Researcher: The target is the thiamine biosynthesis protein ThiS from Actinomycetota: MTNVVQSVGKSLSVPTVTVKLPAAFHVLTGGRRQLPGEGENIRDVLVDVDRECPGVLDRLMDQEGSVKRYVNVYRNDNDIRGLDGLETKVENQDVIWIVPAVAGGSGTARIEESR

The starting binder is a nanobody: EVQLVESGGGVVQPGGSLRLSCAASGSIRRIYLMAWYRQAPGKQRELVALIDSDGVKLSADSVKGRFTISRVNAKDTVYLQMNSLRPEDTALYYCYMDIETRDGVDGYWGQGTLVTVSS

Predicted complex (target, then binder):
């Protein structure tokens, strides 16, 4: 809840959401497991998060601008693949989940980038 | 070093119930996210349900109202209560956890436990 002061210049006209990140992003966020993000859709929110924590977008998106296969993105309870993908509109106080998809490995596995 | 072991899978009739459990062992400092995934033959592994360290939950649409995820932090264990089972729930169910060790935070997967729903 530390974004009340910092929202003076940004959040009044643009939705502010909570982005929840899995272990693979921990090094990029300084240990933070969730961050505020601002934007009208998922793509804009993720761009905003990347501005604060550089590298997040590169880890999420492939060369074609699509979400990489080893993660999935949910807006609240809904997988964005069943909505408008990265163009899915968000509303103030939505929760955006970045969740792991399968990466190989026996008994222990690390989230791996592919492509 | 860190290992996740699933249990509780088996064969059950449609409409039946099963309870899956997954315990983490090893040099664990803290567990953040705990989740269940499943993979049916010929399909990609999909999220079934997750629970974060604050107890916030998310479940796939296909299992909402039927499956309940829970965790017991003192046992480093996550559970999946599966009710009103259907043939399409047949899959290998995998446990996933975000675990902090002295080497940092990383994601870990179990080996899977098979659930078969058939008459």
């Amino acid at each position: 809840m530390t974004n009340v002061v910092q929202s003076v210049g940004k959040s009044l006209s643009v939705p502010t959401v909570t982005v929840k990140l899995p272990a693979a992003f921990h090094v990029l966020t300084g240990g933070r497991r969730q961050l505020p993000g601002e934007g009208e859709n998922i793509r804009d929110v993720l761009v905003d998060v990347d501005r604060e924590c550089p590298g997040v977008l590169d880890r999420l998106m492939d060369q074609e601008g699509s979400v990489k296969r080893y993660v999935n993105v949910y807006r609240n309870d809904n997988d964005i693949r069943g909505l408008d993908g990265l163009e899915t509109k968000v509303e103030n106080q939505d929760v955006i989940w970045i969740v792991p998809a399968v990466a190989g490995g026996s008994g222990t596995a690390r989230i791996e980038e592919s492509r | 070093e860190v290992q996740l072991v699933e249990s509780g899978g088996g064969v059950v009739q449609p409409g039946g119930s099963l309870r899956l459990s997954c315990a983490a062992s090893g040099s664990i400092r803290r567990i953040y996210l705990m989740a269940w995934y499943r993979q049916a033959p010929g399909k990609q592994r999909e999220l079934v349900a997750l629970i974060d360290s604050d107890g916030v939950k998310l479940s796939a649409d296909s299992v909402k109202g039927r499956f309940t995820i829970s965790r017991v932090n003192a046992k480093d264990t996550v559970y999946l209560q599966m009710n009103s089972l259907r043939p399409e729930d047949t899959a290998l169910y995998y446990c996933y956890m975000d675990i902090e060790t002295r080497d940092g935070v990383d994601g870990y997967w179990g080996q899977g436990t098979l659930v078969t729903v058939s008459s």

Where does it sit?

Modeller: On the target's strands around Lys20, Tyr74, Trp97 and Pro100, reaching nearby Ala23, Arg33 and Asp77. Numbering is sequential along each chain, not an antibody scheme. Every structure and outcome here is a model's prediction, not a laboratory measurement.

Researcher: Binder Ile31, in CDR1, has no steady target contact. Would you expect p.Ile31Val to destabilise the complex?

Modeller: No, the complex is likely stabilised, and this becomes the parent sequence. Valine makes no steady contact either, so the contacts don't explain it.

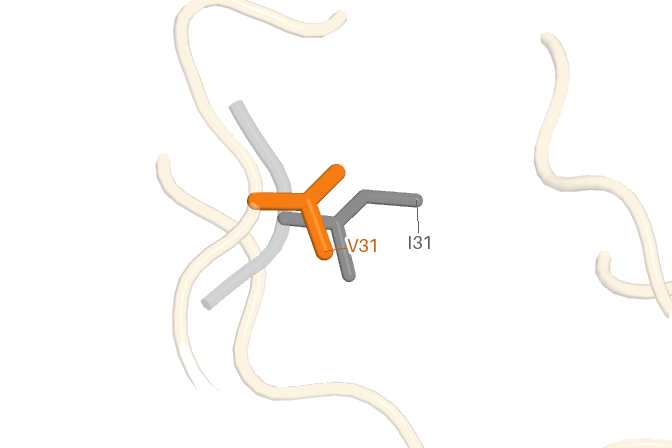
The p.Ile31Val site, with no target residue near enough to draw; close-ups show old side chains gray, new ones orange and target residues blue. Only one of the repeated predictions is pictured each time, with dashes for its possible hydrogen bonds; the discussion ignores those that don't recur across predictions.

Researcher: CDR2's Leu58 rests against target Tyr74 and Trp97. Would p.Leu58Pro be worth keeping?

Modeller: No, predicted binding declines sharply. No reliable pose emerges; proline may distort the backbone while removing leucine's hydrophobic reach.

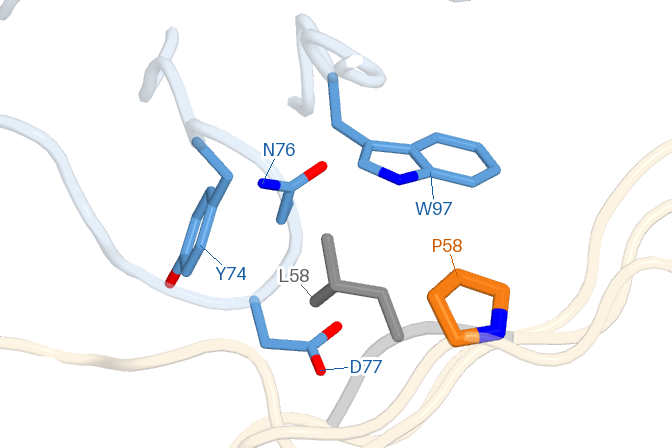
The p.Leu58Pro substitution beside target Tyr74 and Trp97.

Researcher: Is binding worse or better with p.Leu58Val, at that same aromatic contact?

Modeller: Predicted worse. Valine still meets both rings, but the binder shifts, perhaps to accommodate a shorter, branched side chain.

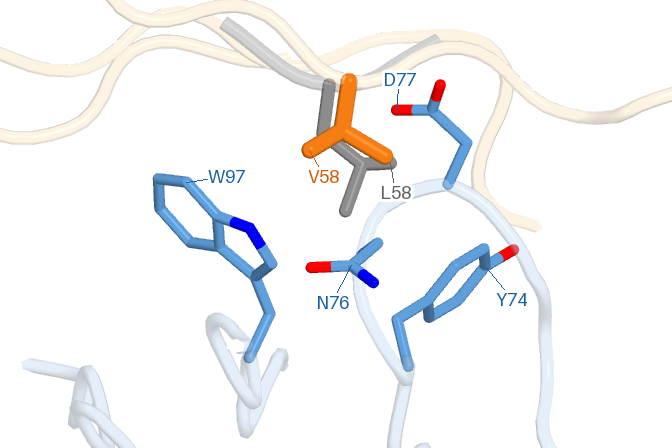
The p.Leu58Val substitution beside target Tyr74 and Trp97.

Researcher: CDR2's Ser53 hydrogen-bonds to target Arg33. Would p.Ser53Thr destabilise the complex?

Modeller: Yes, it likely does. Threonine only grazes Arg33, and binder Asp52 stops packing against target Trp97. The added methyl may misalign the hydroxyl.

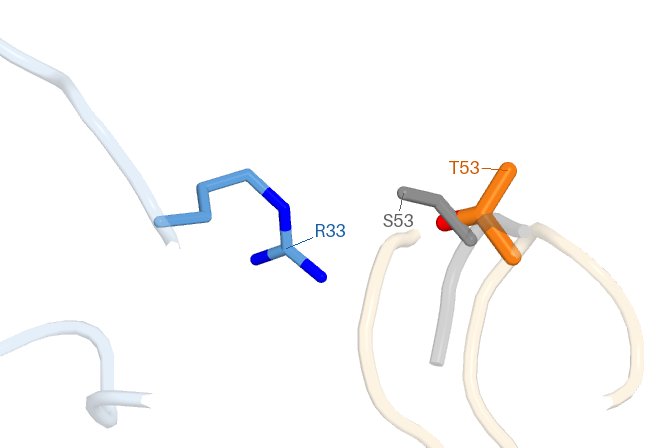
The p.Ser53Thr substitution beside target Arg33.

Researcher: CDR3's Asp98 lies against target Ala23 and hydrogen-bonds to its backbone. Is p.Asp98Tyr worth adopting?

Modeller: No, predicted binding falls steeply. The model cannot place the binder confidently; a bulky ring probably cannot replace that compact hydrogen-bond acceptor.

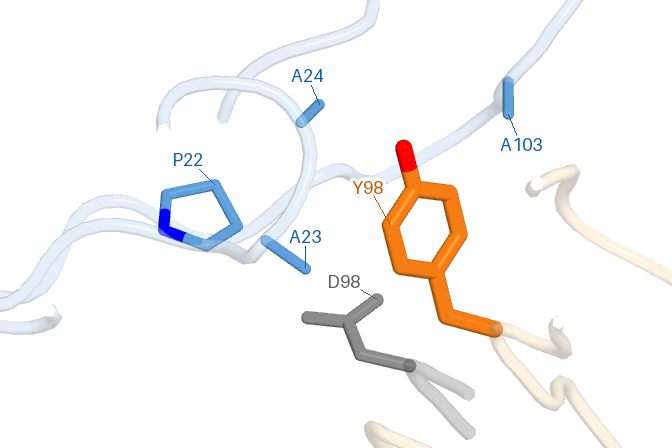
The p.Asp98Tyr substitution near target Pro22, Ala23 and Ala24.

Researcher: Leu58 contacts target Tyr74 and Trp97, while CDR3's Asp106 brushes target Ala23. Is binding worse or better with p.Leu58Met plus p.Asp106Phe?

Modeller: Predicted better, and both enter the parent sequence. In a shifted pose, Met58 keeps both rings and adds target Asp77, which now forms a salt bridge with binder Lys64. Phe106 meets target Glu112, Glu113 and Arg115. Methionine's flexible reach may help, but neither substitution is isolated.

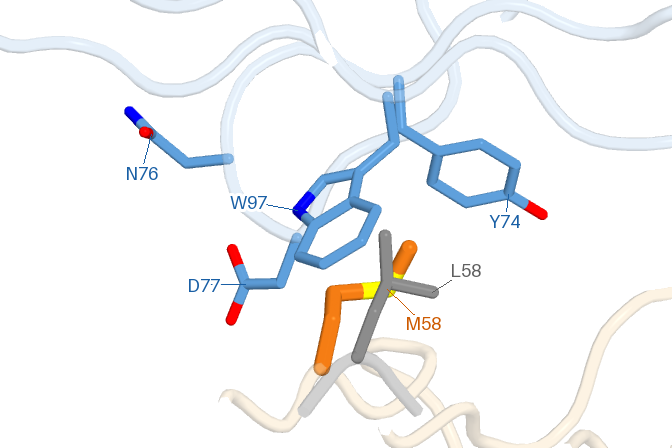
The p.Leu58Met substitution among target Tyr74, Asp77 and Trp97.

Researcher: In CDR1, Arg30 has no steady contact and Leu33 skims target Trp97. In CDR3, Tyr96 rests on target Pro100, and Gly107 grazes target Ala23, Arg110 and Ile111. Would p.Arg30Gly, p.Leu33Phe, p.Tyr96Trp and p.Gly107Met together destabilise the complex?

Modeller: No, it is likely stabilised, and all four are carried forward. Phe33 covers target Lys20, Leu21, Pro22 and Trp97. Trp96 and Met107 meet target Pro100, Met107 also reaches Ile111, and Gly30 brushes target Arg33.

As the pose moves, binder Val31 gains a backbone hydrogen bond to target Arg33, binder Tyr32 reaches target Pro22 and Ala23, and framework Tyr37 leaves Pro100. Fuller hydrophobic packing plausibly helps, though the credit belongs to the group.

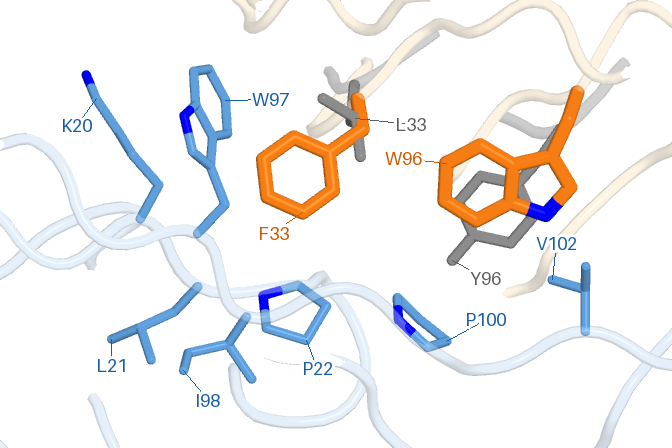
The p.Leu33Phe and p.Tyr96Trp substitutions near target Lys20, Pro22, Trp97 and Pro100.

Researcher: Phe33 covers that patch, and CDR3's Val105 touches target Ala23 and Glu113. Would p.Phe33Leu with p.Val105Ile be worth keeping?

Modeller: No, predicted binding drops substantially. Leu33 retains only Pro22 and Ile105 only Ala23. The binder moves, losing its Val31 hydrogen bond despite new contacts elsewhere. Leucine may be too small for the patch.

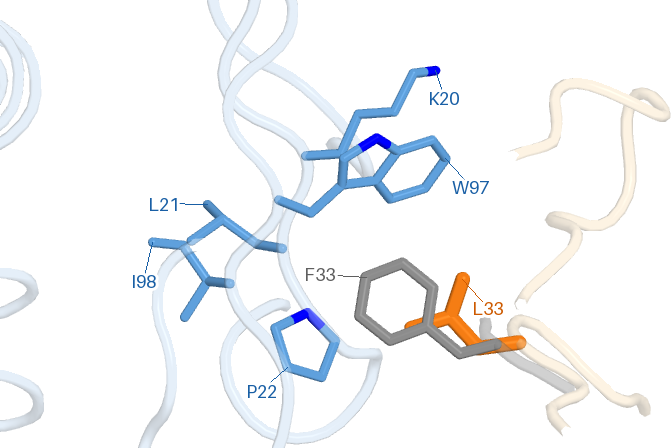
The p.Phe33Leu substitution near target Lys20, Pro22 and Trp97.

Researcher: Binder Tyr32 contacts target Pro22, Ala23 and Arg33, Phe33 covers its patch, Ser53 bonds to Arg33, and Phe106 meets target Arg110 and Glu112. Is binding worse or better with p.Tyr32Trp, p.Phe33Pro, p.Ser53Phe and p.Phe106Leu?

Modeller: Much worse, by prediction. The pose shifts: Trp32 and Phe53 simply lie against Arg33, Pro33 has no steady partner, and Leu106 skims Glu112. Lost CDR1 packing and the missing serine hydroxyl could both contribute.

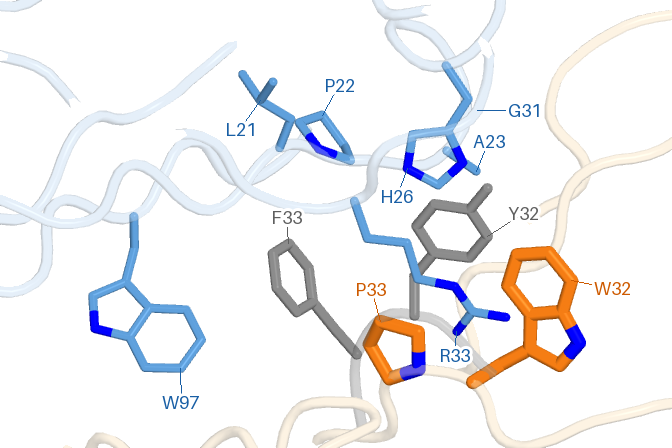
The p.Tyr32Trp and p.Phe33Pro substitutions near target Pro22, Arg33 and Trp97.

Researcher: Asp98 still bonds to target Ala23's backbone. Would p.Asp98Phe destabilise the complex?

Modeller: Yes, likely severely. Phe98 settles against target Pro22 and Pro100 without that bond, and the displaced binder brings its Asp61 near the like-charged target Asp77. As with tyrosine, a ring seems a poor replacement for the carboxylate.

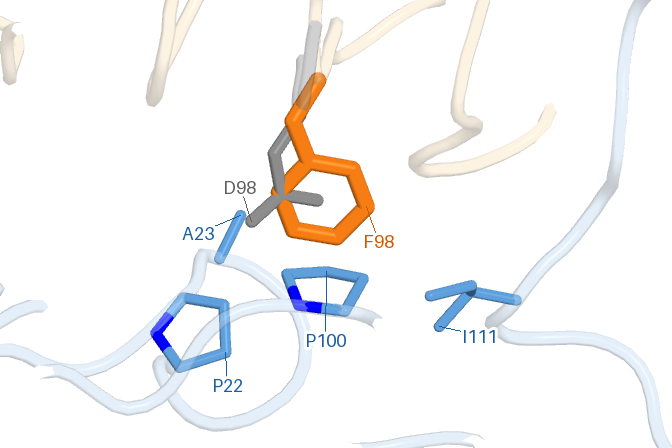
The p.Asp98Phe substitution near target Pro22, Ala23 and Pro100.

Researcher: Phe33 spans target Lys20, Leu21, Pro22 and Trp97, and CDR3's Tyr108 touches target Thr108. Is p.Phe33Met with p.Tyr108Gln worth adopting?

Modeller: No, predicted binding declines. Met33 keeps all but Pro22, Gln108 has no steady contact, and the shifted binder loses its Val31 hydrogen bond. Losing either ring could be responsible.

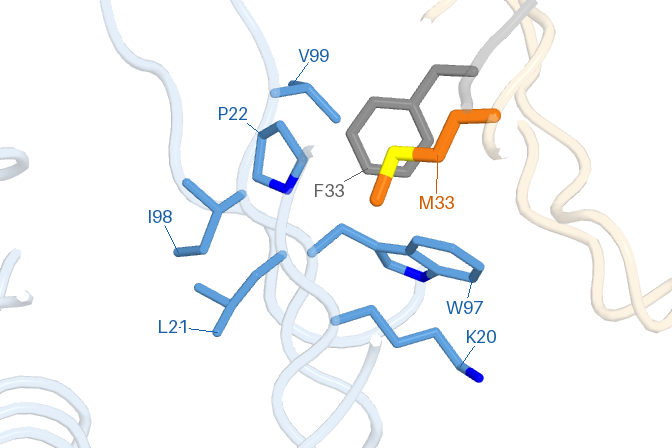
The p.Phe33Met substitution near target Lys20, Pro22 and Trp97.

Researcher: CDR2's Leu50 and Asp52 both touch target Trp97, and Asp52 forms a salt bridge with target Lys20. Is binding worse or better with p.Leu50Phe plus p.Asp52Asn?

Modeller: Predicted far worse, with no dependable pose. Neutral asparagine cannot form the salt bridge, and phenylalanine may crowd Trp97.

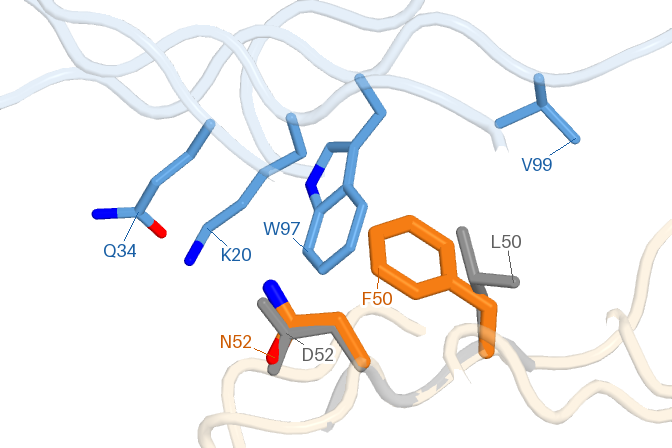
The p.Leu50Phe and p.Asp52Asn substitutions, laid onto the parent's pose, near target Lys20, Trp97 and Val99.

Researcher: Phe33 sits on its patch and Phe106 on target Arg110 and Glu112. Would p.Phe33Leu with p.Phe106Tyr destabilise the complex?

Modeller: Yes, a large loss is predicted. Leu33 only brushes target Leu21, Pro22 and Trp97, Tyr106 skims target Arg110 and Glu113, and the Val31 bond disappears. Two different pairings now cast suspicion on leucine here.

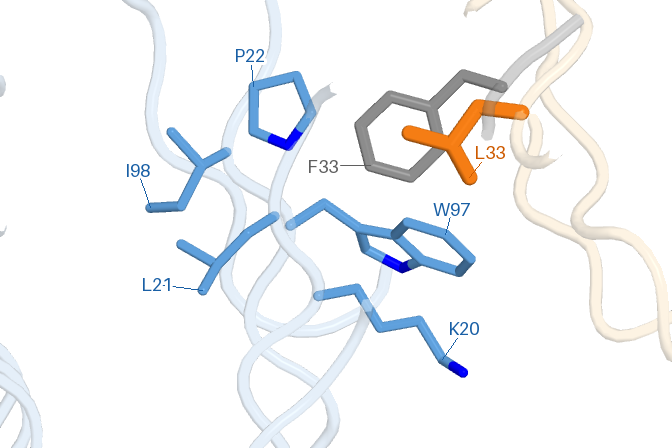
The p.Phe33Leu substitution near target Leu21, Pro22 and Trp97.

Researcher: Tyr32 and Phe33 share target Pro22, with Tyr32 also on Ala23 and Arg33. Would p.Tyr32Phe with p.Phe33Pro be worth keeping?

Modeller: No, predicted binding declines greatly. Both new residues merely graze target Arg33, and the binder shifts. Its Glu100 gains a hydrogen bond to target His26, apparently too little to offset the lost CDR1 packing.

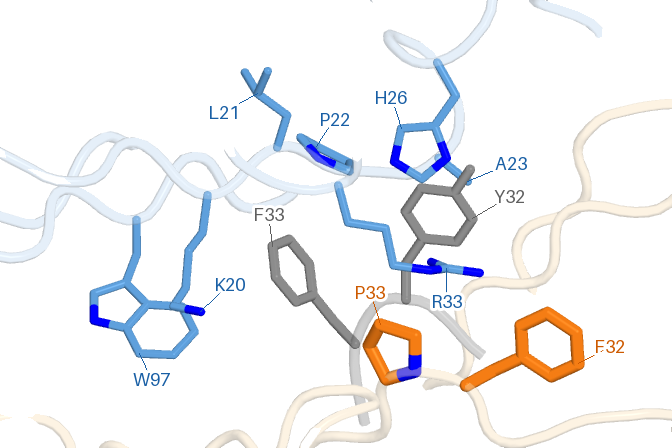
The p.Tyr32Phe and p.Phe33Pro substitutions near target Pro22, Arg33 and Trp97.

Researcher: Leu50 touches target Trp97, and Ser53 bonds to target Arg33. Is binding worse or better with p.Leu50Phe plus p.Ser53Leu?

Modeller: Predicted much worse. Phe50 adds target Val99, but Leu53 only rests against Arg33, and binder Val31 loses its bond there too. Extra packing apparently cannot replace those hydrogen bonds.

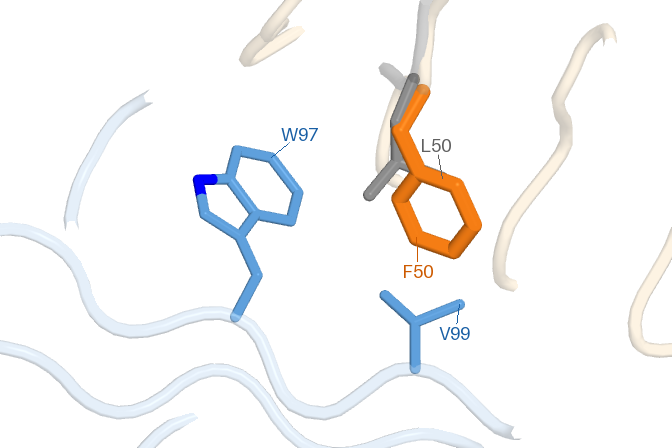
The p.Leu50Phe substitution beside target Trp97 and Val99.

Researcher: Tyr32 and Phe33 flank target Pro22, Met58 contacts target Tyr74, Asp77 and Trp97, and CDR2's Ser59 bonds to Asp77 through its backbone. Would p.Tyr32Phe, p.Phe33Met, p.Met58Ile and p.Ser59Thr destabilise the complex?

Modeller: Yes, likely by a wide margin. Met33 and Thr59 preserve their predecessors' contacts, but Phe32 keeps only target Arg33, Ile58 loses Asp77, and the Val31 bond goes. Several small losses may add up.

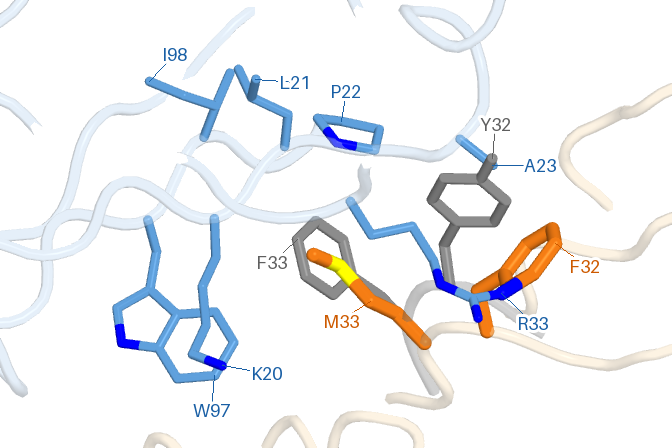
The p.Tyr32Phe and p.Phe33Met substitutions near target Pro22, Ala23, Arg33 and Trp97.

Researcher: Val105 meets target Ala23 and Glu113, and Phe106 meets target Arg110 and Glu112. Is p.Val105Gly with p.Phe106Asp worth adopting?

Modeller: Yes, predicted binding improves, making this the parent sequence. Gly105 only brushes target Ala23 and Ala24, and Asp106 has no steady contact. Yet in the shifted pose binder Phe33 reaches target Pro100, while binder Glu100 packs against target His26 and Thr101 hydrogen-bonds to it through the backbone. A less bulky, more flexible CDR3 may settle more easily.

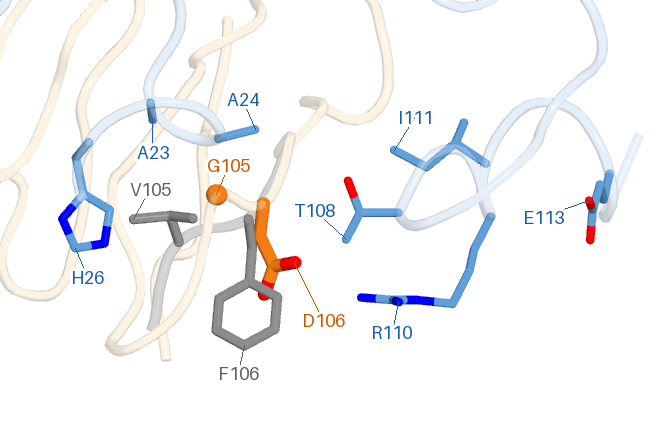
The p.Val105Gly and p.Phe106Asp substitutions near target Ala23, His26 and Arg110.

Researcher: Gly30 skims target Arg33, Tyr32 contacts target Pro22, Ala23 and Arg33, Trp96 covers target Val99, Pro100 and Val102, and Gly105 brushes Ala23 and Ala24. Is binding worse or better with p.Gly30Ser, p.Tyr32Asp, p.Trp96Tyr and p.Gly105Val?

Modeller: Predicted far worse. Ser30 has no steady contact, Asp32 keeps only Arg33, Tyr96 only Pro100, and Val105 rests on Ala23. The binder moves and loses its Val31 bond. Reduced aromatic coverage is a plausible cause.

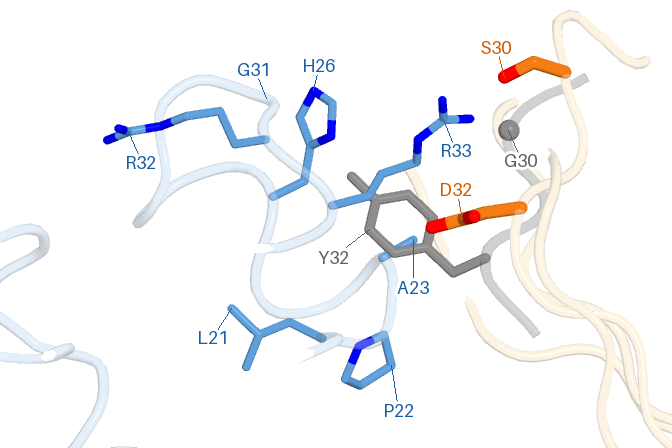
The p.Gly30Ser and p.Tyr32Asp substitutions near target Pro22, Ala23 and Arg33.

Researcher: Which design is best overall?

Modeller: The one carrying p.Arg30Gly, p.Ile31Val, p.Leu33Phe, p.Leu58Met, p.Tyr96Trp, p.Val105Gly and p.Gly107Met, with Asp106 restored. Its interface is confidently modelled, and predicted binding is far better than at the start.

Its sequence is: EVQLVESGGGVVQPGGSLRLSCAASGSIRGVYFMAWYRQAPGKQRELVALIDSDGVKMSADSVKGRFTISRVNAKDTVYLQMNSLRPEDTALYYCWMDIETRDGGDMYWGQGTLVTVSS

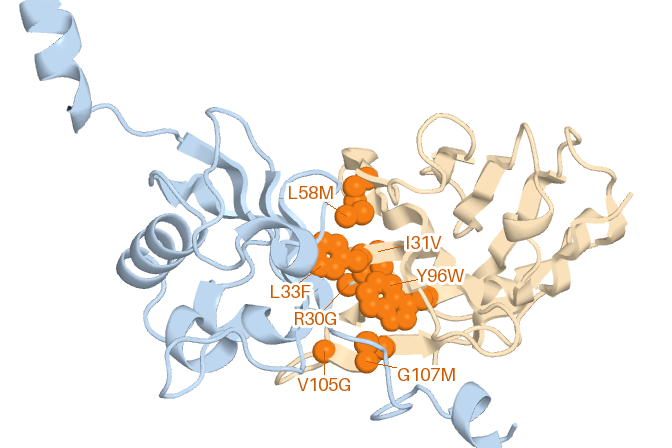
The whole final complex, target pale blue and binder pale orange, with side chains that differ from the start as orange spheres.

Researcher: What does this target want from a binder?

Modeller: The predictions favor broad hydrophobic packing. Binder Tyr32 and Phe33 surround target Pro22, with Phe33 extending to Trp97. Binder Trp96 and Met107 cover target Pro100 and Val102, and flexible Met58 spans target Tyr74, Asp77 and Trp97.

They also favor compact polar partners: binder Asp98 for target Ala23's backbone, Ser53 and the Val31 backbone for target Arg33, and Asp52 for target Lys20. Binder Lys64 pairs with target Asp77, and a CDR3 carrying Gly105 and Asp106 reaches target His26.

On the binder, they argue against rings at 98, proline or valine at 58, and even threonine at 53. Replacing Tyr32 or Phe33, enlarging Leu50 and neutralising Asp52 also look unfavorable, though those substitutions appear only in combinations.